The starting design is a 74-residue minibinder that lays two helices against aspartate kinase from Synergistales. Its first helix rests on a helix of the target, while its second runs from there across neighbouring loops and strands.

Target sequence: MSMMRIVWDGEVAKVAVLGVPDTPGIAAALFSALAGRGVAAEMIVQSVMRGQVNDIAFLVRKEYLGEAIEVCRRSVREMGAQGVAFDSEIGKITLEGAPVAEDPAIPARMFSVLAEGSVNIDMISSTDRNITCVVSSADSERAVRALEKAFG

Starting binder: SIKRELKKALFFMQTAHHLEGDSPQSINIKRLINQQFNNHMPEVGRLTGTKYDVDNMTIDEKIKLVKKLLDELN

Predicted complex (target, then binder):
Amino acid sequence: MSMMRIVWDGEVAKVAVLGVPDTPGIAAALFSALAGRGVAAEMIVQSVMRGQVNDIAFLVRKEYLGEAIEVCRRSVREMGAQGVAFDSEIGKITLEGAPVAEDPAIPARMFSVLAEGSVNIDMISSTDRNITCVVSSADSERAVRALEKAFG
Amino acid sequence: SIKRELKKALFFMQTAHHLEGDSPQSINIKRLINQQFNNHMPEVGRLTGTKYDVDNMTIDEKIKLVKKLLDELN
């Protein structure tokens, strides 16, 4: 039996590199630089406008936020991006065991439950069996309770 | 692969299709889903050699485009 459960992870921070030039391989160079300093990035999202890359956002473990910011600031200077932003008052809320590949209504329900609970969603991601939303750590208790009621 | 990227784009657009309402939260979620769709389509364009103009497409139009592309790839 496949059971869905709600998991909170508050030990992440968001980093965004702003105004990234539309140059092939620029994201790969950034993440290679992060890996070279031992910083793992997750939930990588590129904001794309009219075929151009404008911003790259991702999560890091909170304990590596300082190192991640340092790497990103160096990369901004080297690639000609506009800046670095970050937010450490967030967390991941994951619906584990969601058969996303089989039923896109399940992620839609997760998002609707959060919206009805007035929980703002900053980032989304999915795998074959998991759906993750980034929300404010201030909303964590409300978000978890609402999702557990809907999916529990 | 091209098929994998198209399937991801389809999942996100189908998710958006199931969302109803005009609340600020619903609008934000649709924007996040569009961001995920748009994130995948440049790679599809690079791999196929075609630049897709998706900026003004509705969700239904995006679903139809991706289904057509998946059918063409078999």

The binder's T15, I29 and I33 gather around target F111, and its L32 lies on target I121, D122 and I124. Binder N28, Q36 and N39 hydrogen-bond to the target backbone at I121, I124 and Q46, respectively. All structures and binding effects here are computed predictions, not measurements. Each candidate carries substitutions in the binder and is compared with the parent, the best design so far.

Is T15I/Q36F a gain, a loss or neutral for binding?

Result: A large predicted loss. In the parent, T15 sits against target P107, A108 and F111, and Q36 bonds to the backbone of target I124. Phenylalanine cannot make that side-chain hydrogen bond, a possible cost, but the candidate cannot be placed reliably and neither substitution is tested alone.

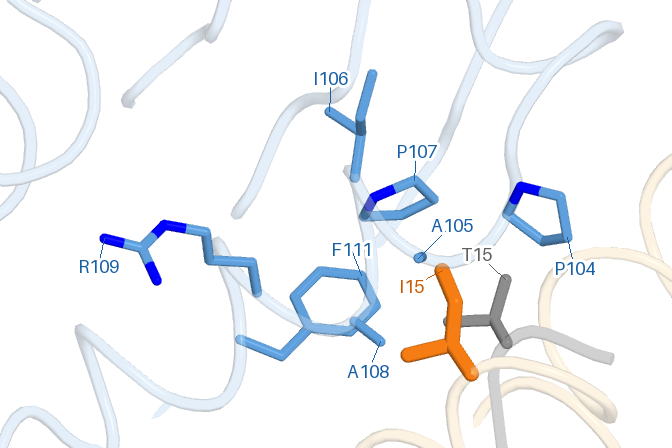
T15I overlaid on the parent's pose near target P107, A108 and F111, with the old side chain gray, the new one orange and target residues blue. These views use one predicted model apiece and draw its polar contacts as dashes; some don't hold up in repeat predictions, and the text doesn't count them.

Suppose Q14M/N28I is present. Does the design become a poorer binder?

Result: Yes, it is predicted to. The parent's Q14 touches target P104, and its N28 hydrogen-bonds to target N120 and the I121 backbone. The new contacts are uncertain, but isoleucine has no amide to supply those bonds, which may contribute.

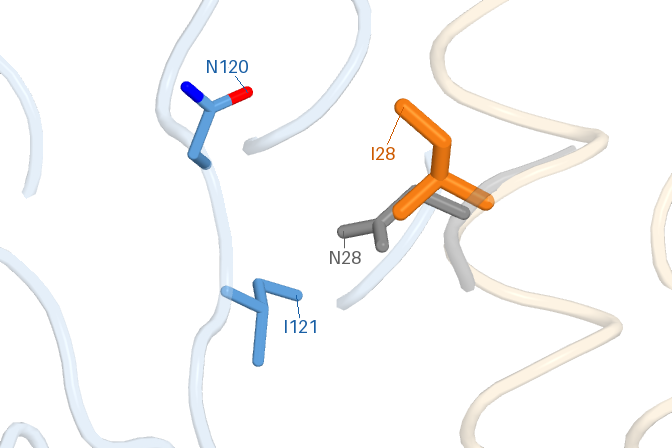
N28I beside target N120 and I121.

Does L32F affect how the binder holds the target?

Result: It seems to: predicted binding weakens. Leucine fits against target I121, D122 and I124, whereas the phenylalanine version has no dependable placement. Both are hydrophobic, so size or shape probably matters here.

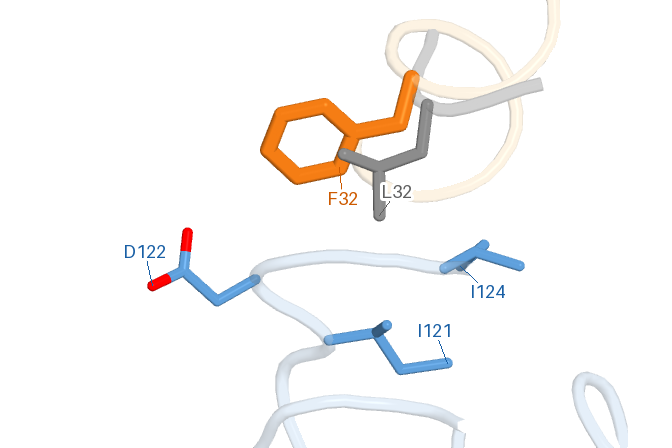
L32F against target I121, D122 and I124.

How would you label F12D: gain, loss or neutral?

Result: Loss, and a large one in the prediction. Binder F12 only grazes target S126, and no clear bound arrangement emerges with aspartate, so the contacts do not explain the size of the drop. A charge may be costly at this partly covered spot.

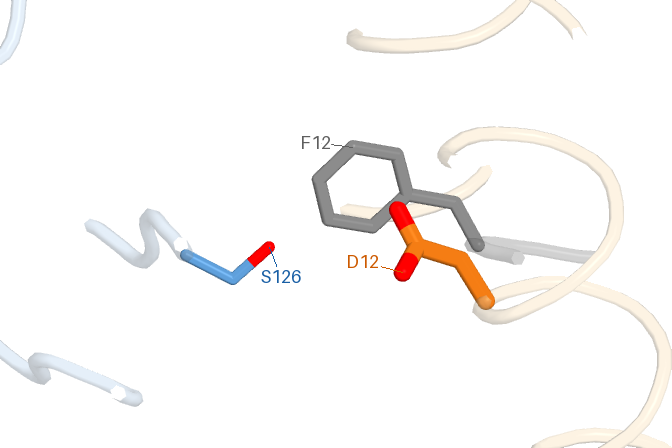
F12D superimposed on the parent's pose, next to target S126.

Imagine Q35S in place. Is this a poorer binder?

Result: Yes, a poorer one as modelled. The parent's Q35 leans on target V45. Serine may be too short to reach it, though how this candidate sits is unresolved.

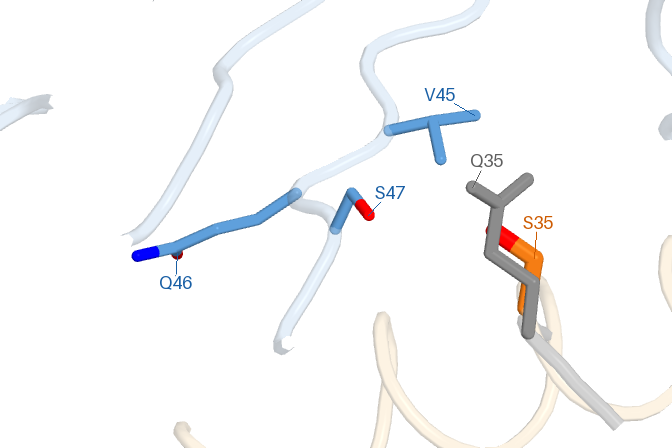
Q35S near target V45, Q46 and S47.

Can you tell whether L32N/N39S changes binding?

Result: It appears to: computed binding weakens. Asparagine puts a polar group where leucine meets target I121 and I124, and serine may fall short of the target Q46 backbone that N39 reaches. With no trustworthy complex, either could be responsible.

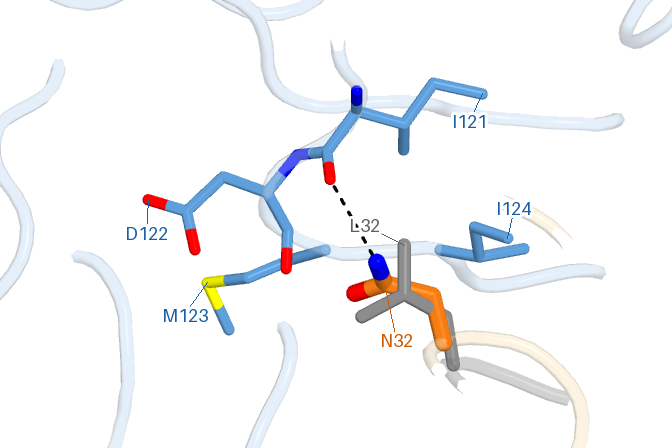
L32N alongside target I121, D122, M123 and I124.

Does N39M count as a gain, a loss or neutral?

Result: A predicted gain. The binder gives up its hydrogen bond to the backbone of target Q46 and instead rests methionine on target V45. A flexible nonpolar side chain plausibly gains more from covering valine than the bond is worth. N39M is carried forward.

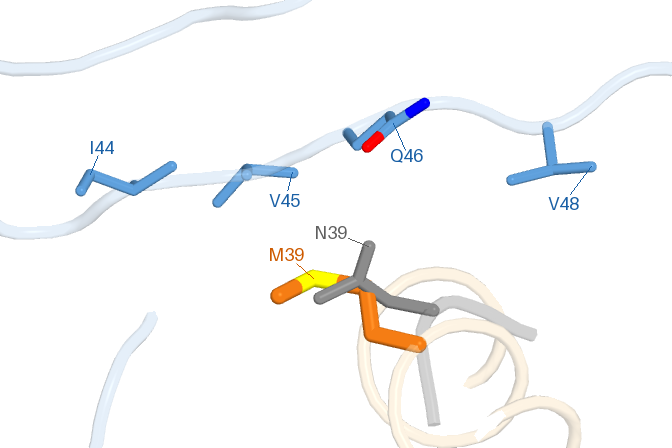
N39M among target I44, V45, Q46 and V48.

Suppose this parent takes T15Y/L19M. Does binding suffer?

Result: Yes, severely, by prediction. Unlike threonine, Y15 misses target F111 and reaches target P104, while residue 19 moves from target A108 to F111. Binder F12 picks up target F111 and S125, but binder F11 and Q14 lose target P104, and binder H18 loses target A105. The pair appears to unseat the first helix, perhaps through tyrosine's bulk.

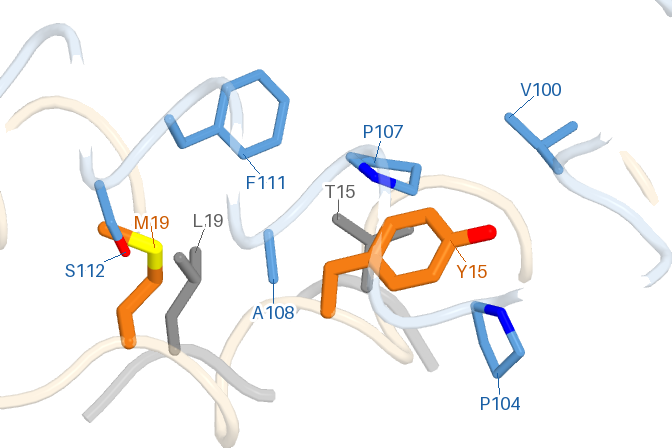
T15Y/L19M with target P104, P107, A108 and F111.

Does I33E make a difference to binding?

Result: It seems to: predicted binding falls sharply. The parent's I33 lies against target F111, and the glutamate version finds no convincing fit. A carboxylate is costly to strip of water and is probably a poor partner for that nonpolar ring.

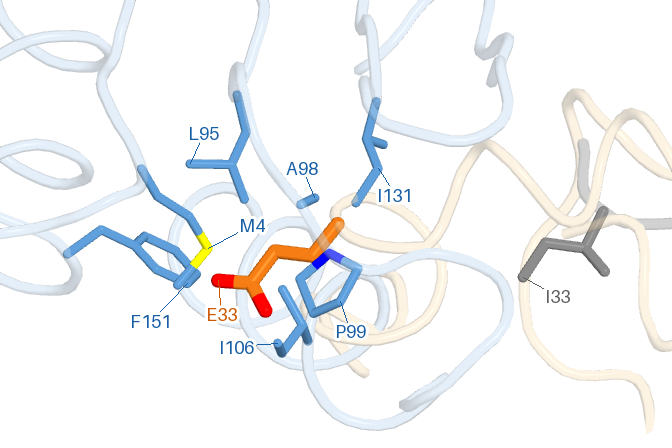
I33E overlaid on the parent's pose, with target M4, L95, I106, I131 and F151 among the residues drawn.

Gain, loss or neutral: which describes F12V/L32M?

Result: A large computed loss. In the parent, F12 contacts target S126 and L32 covers target I121, D122 and I124. Valine shortens the reach and methionine replaces a branched shape with a flexible one. Either might loosen the fit, but the new contacts cannot be established.

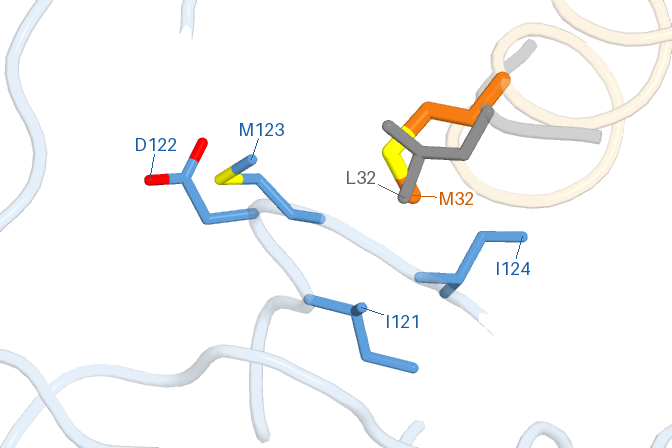
L32M beside target I121, D122, M123 and I124.

With Q25W/L32F present, would the binder be poorer?

Result: Yes, it is expected to be far poorer. Large rings replace Q25, which touches target A115, and L32, which touches target I121, D122 and I124. No reliable complex results. L32F is unfavorable alone in an earlier parent, so it likely contributes; tryptophan's share is unknown.

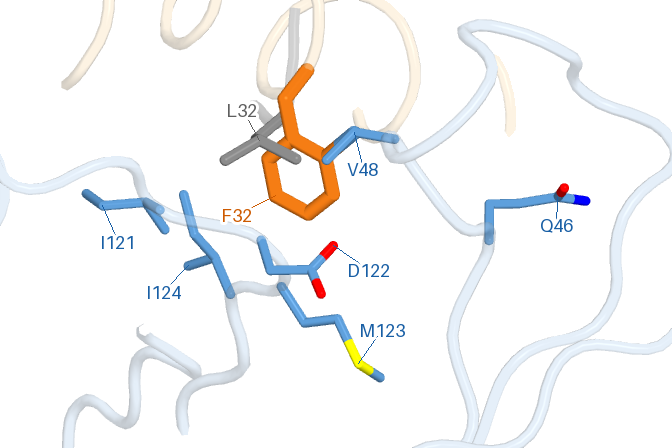
L32F with target Q46, V48 and I121 through I124.

Is binding sensitive to L32A?

Result: Apparently so: modelled binding weakens greatly. The candidate's placement is uncertain, but alanine lacks most of the surface that leucine offers target I121 and I124. Since phenylalanine also fares badly, the site seems to prefer leucine's size and shape.

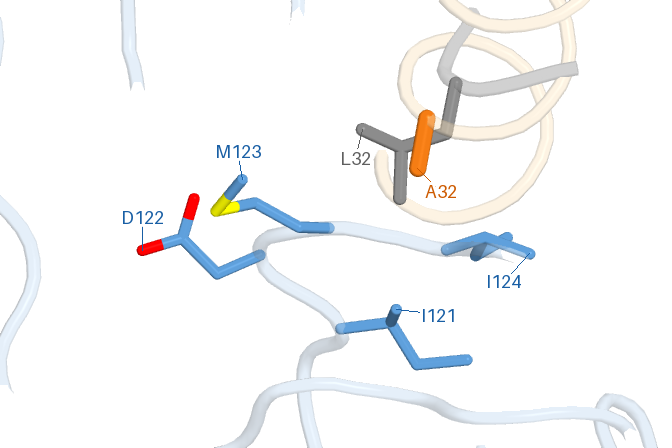
L32A facing target I121, D122, M123 and I124.

Would you call P42A a gain, a loss or neutral?

Result: A large predicted gain. In the current parent P42 makes no consistent target contact, whereas A42 settles on target V48, and binder Q25 adds a contact with target S118. Proline lacks the backbone NH that a helix uses for hydrogen bonding, so alanine may let the second helix seat better. P42A joins N39M in the parent.

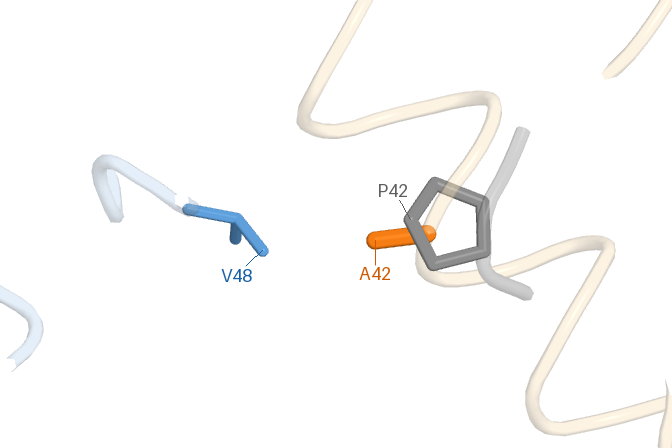
P42A next to target V48.

Suppose T15I/Q36W is added. Is the binder poorer for it?

Result: No, it is predicted to be about as good as before. I15 keeps threonine's contacts and adds target P104. W36 retains the bond to the target I124 backbone and adds target V45 and S125. Perhaps offsetting this, binder F11 loses target I131 and binder A42 loses target V48. Tryptophan's ring NH may explain the contrast with T15I/Q36F, although the parents differ. Neither substitution is kept.

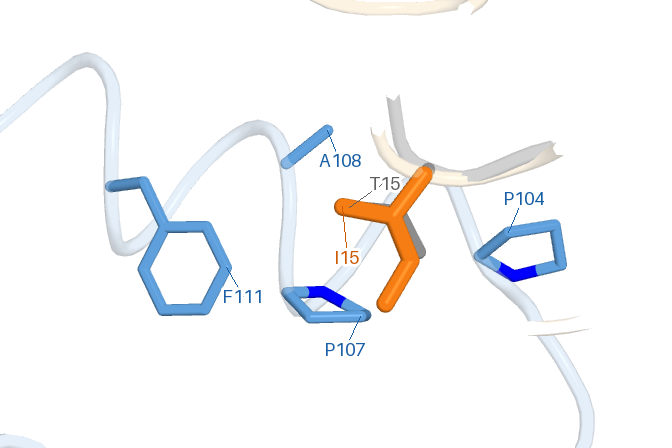
T15I among target P104, P107, A108 and F111.

Does H18L alter binding?

Result: It doesn't appear to in the prediction. Leucine touches target P104, A105 and A108 just as histidine does, suggesting that histidine's polar atoms add little here. The parent keeps H18.

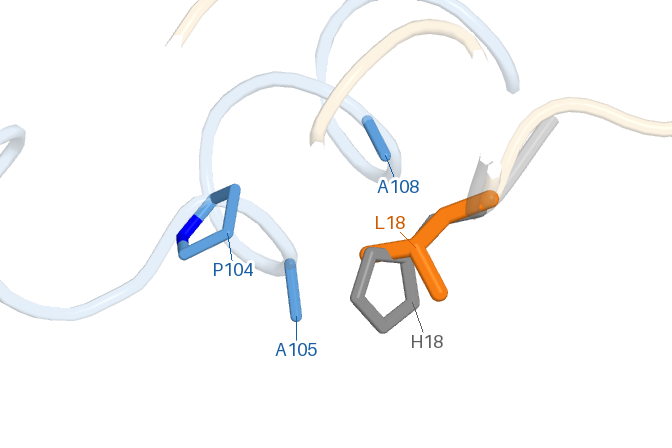
H18L against target P104, A105 and A108.

Where does F12W/I29A belong: gain, loss or neutral?

Result: Gain, as computed. F12 merely brushes target I124 and S126, but W12 spreads over target F111, I124, S125 and S126. Residue 29 withdraws from target I121 and now only skims F111. Binder L19 gains target F111 and S112, while binder H18 loses target A108. Alanine may make room for the larger ring, but neither substitution can be credited alone. Both are carried forward.

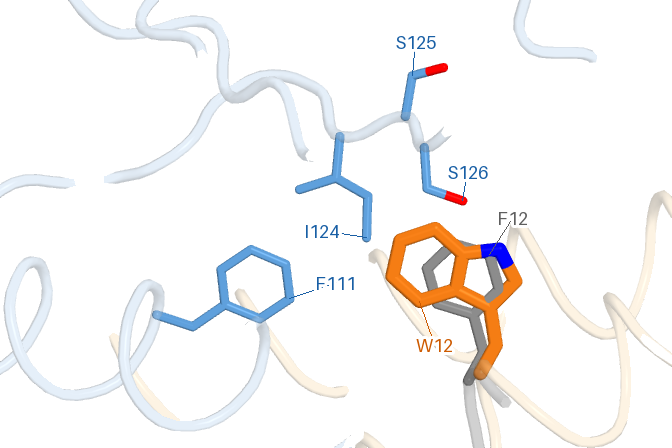
F12W with target F111, I124, S125 and S126.

Now imagine H18L in this new parent. Does it bind more poorly?

Result: No, predicted binding is about the same. Either side chain rests on target P104 and A105, and although binder L19 loses target A108, there is little apparent cost. H18 stays.

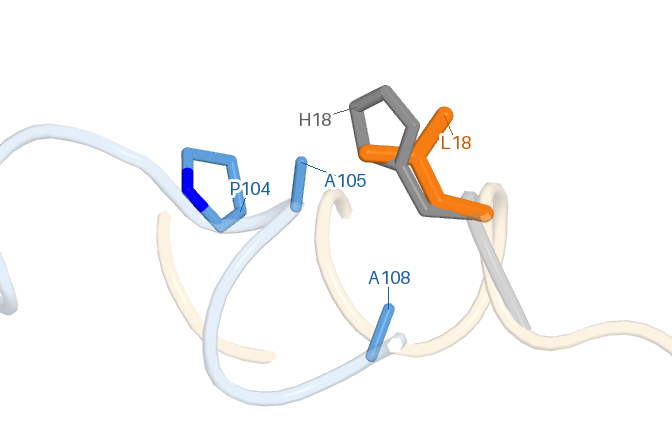
H18L near target P104, A105 and A108.

Does L19V/I33K influence binding?

Result: It seems to: predicted binding is far weaker. The parent's L19 spans target A108, F111 and S112, and its I33 also meets that ring. Shortening one and charging the other could disrupt this hydrophobic cluster, though the candidate yields no credible bound structure to confirm it.

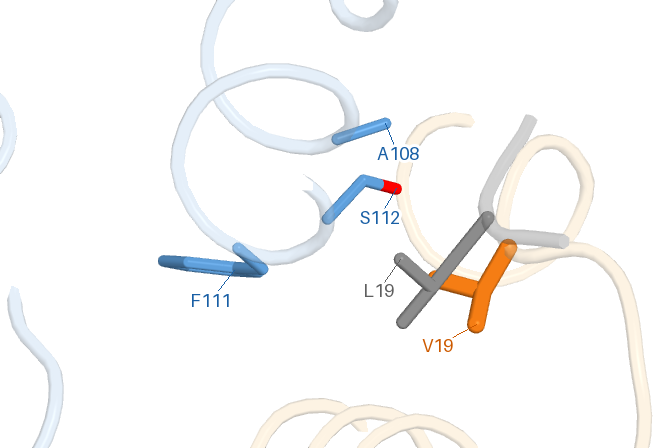
L19V laid onto the parent's pose beside target A108, F111 and S112.

The best design overall carries F12W/I29A/N39M/P42A. It has a confidently modelled interface and is predicted to bind far better than the start.

Final binder: SIKRELKKALFWMQTAHHLEGDSPQSINAKRLINQQFNMHMAEVGRLTGTKYDVDNMTIDEKIKLVKKLLDELN

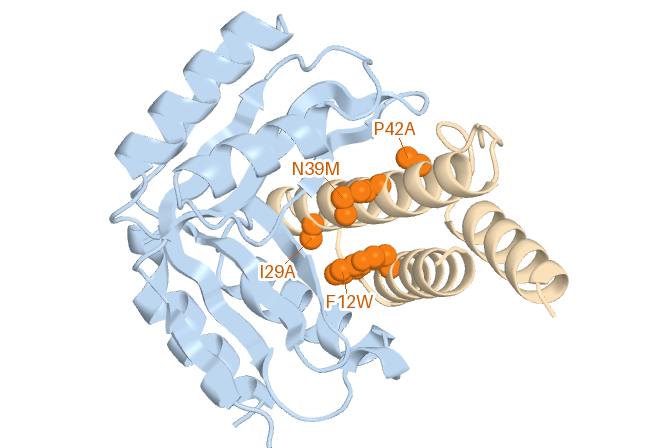
The whole final complex, with the target pale blue, the binder pale orange and the side chains that differ from the start as orange spheres.

What, then, does this target want from a binder? The predictions favor a largely nonpolar cover for target F111, supplied by binder W12, T15, L19 and I33, with the large W12 accompanied by a small A29. They favor leucine at binder position 32, over target I121 and I124, and, further along the second helix, methionine at 39 against target V45 and alanine at 42 against target V48. They also appear to favor hydrogen-bonding side chains at binder positions 28 and 36, facing the target backbone at I121 and I124, though that evidence comes from paired substitutions. Binder position 18 accepts histidine or leucine.

The same predictions argue against aspartate at binder position 12, a charge at 33, phenylalanine or alanine at 32, serine at 35, proline at 42, and tyrosine at 15 combined with methionine at 19.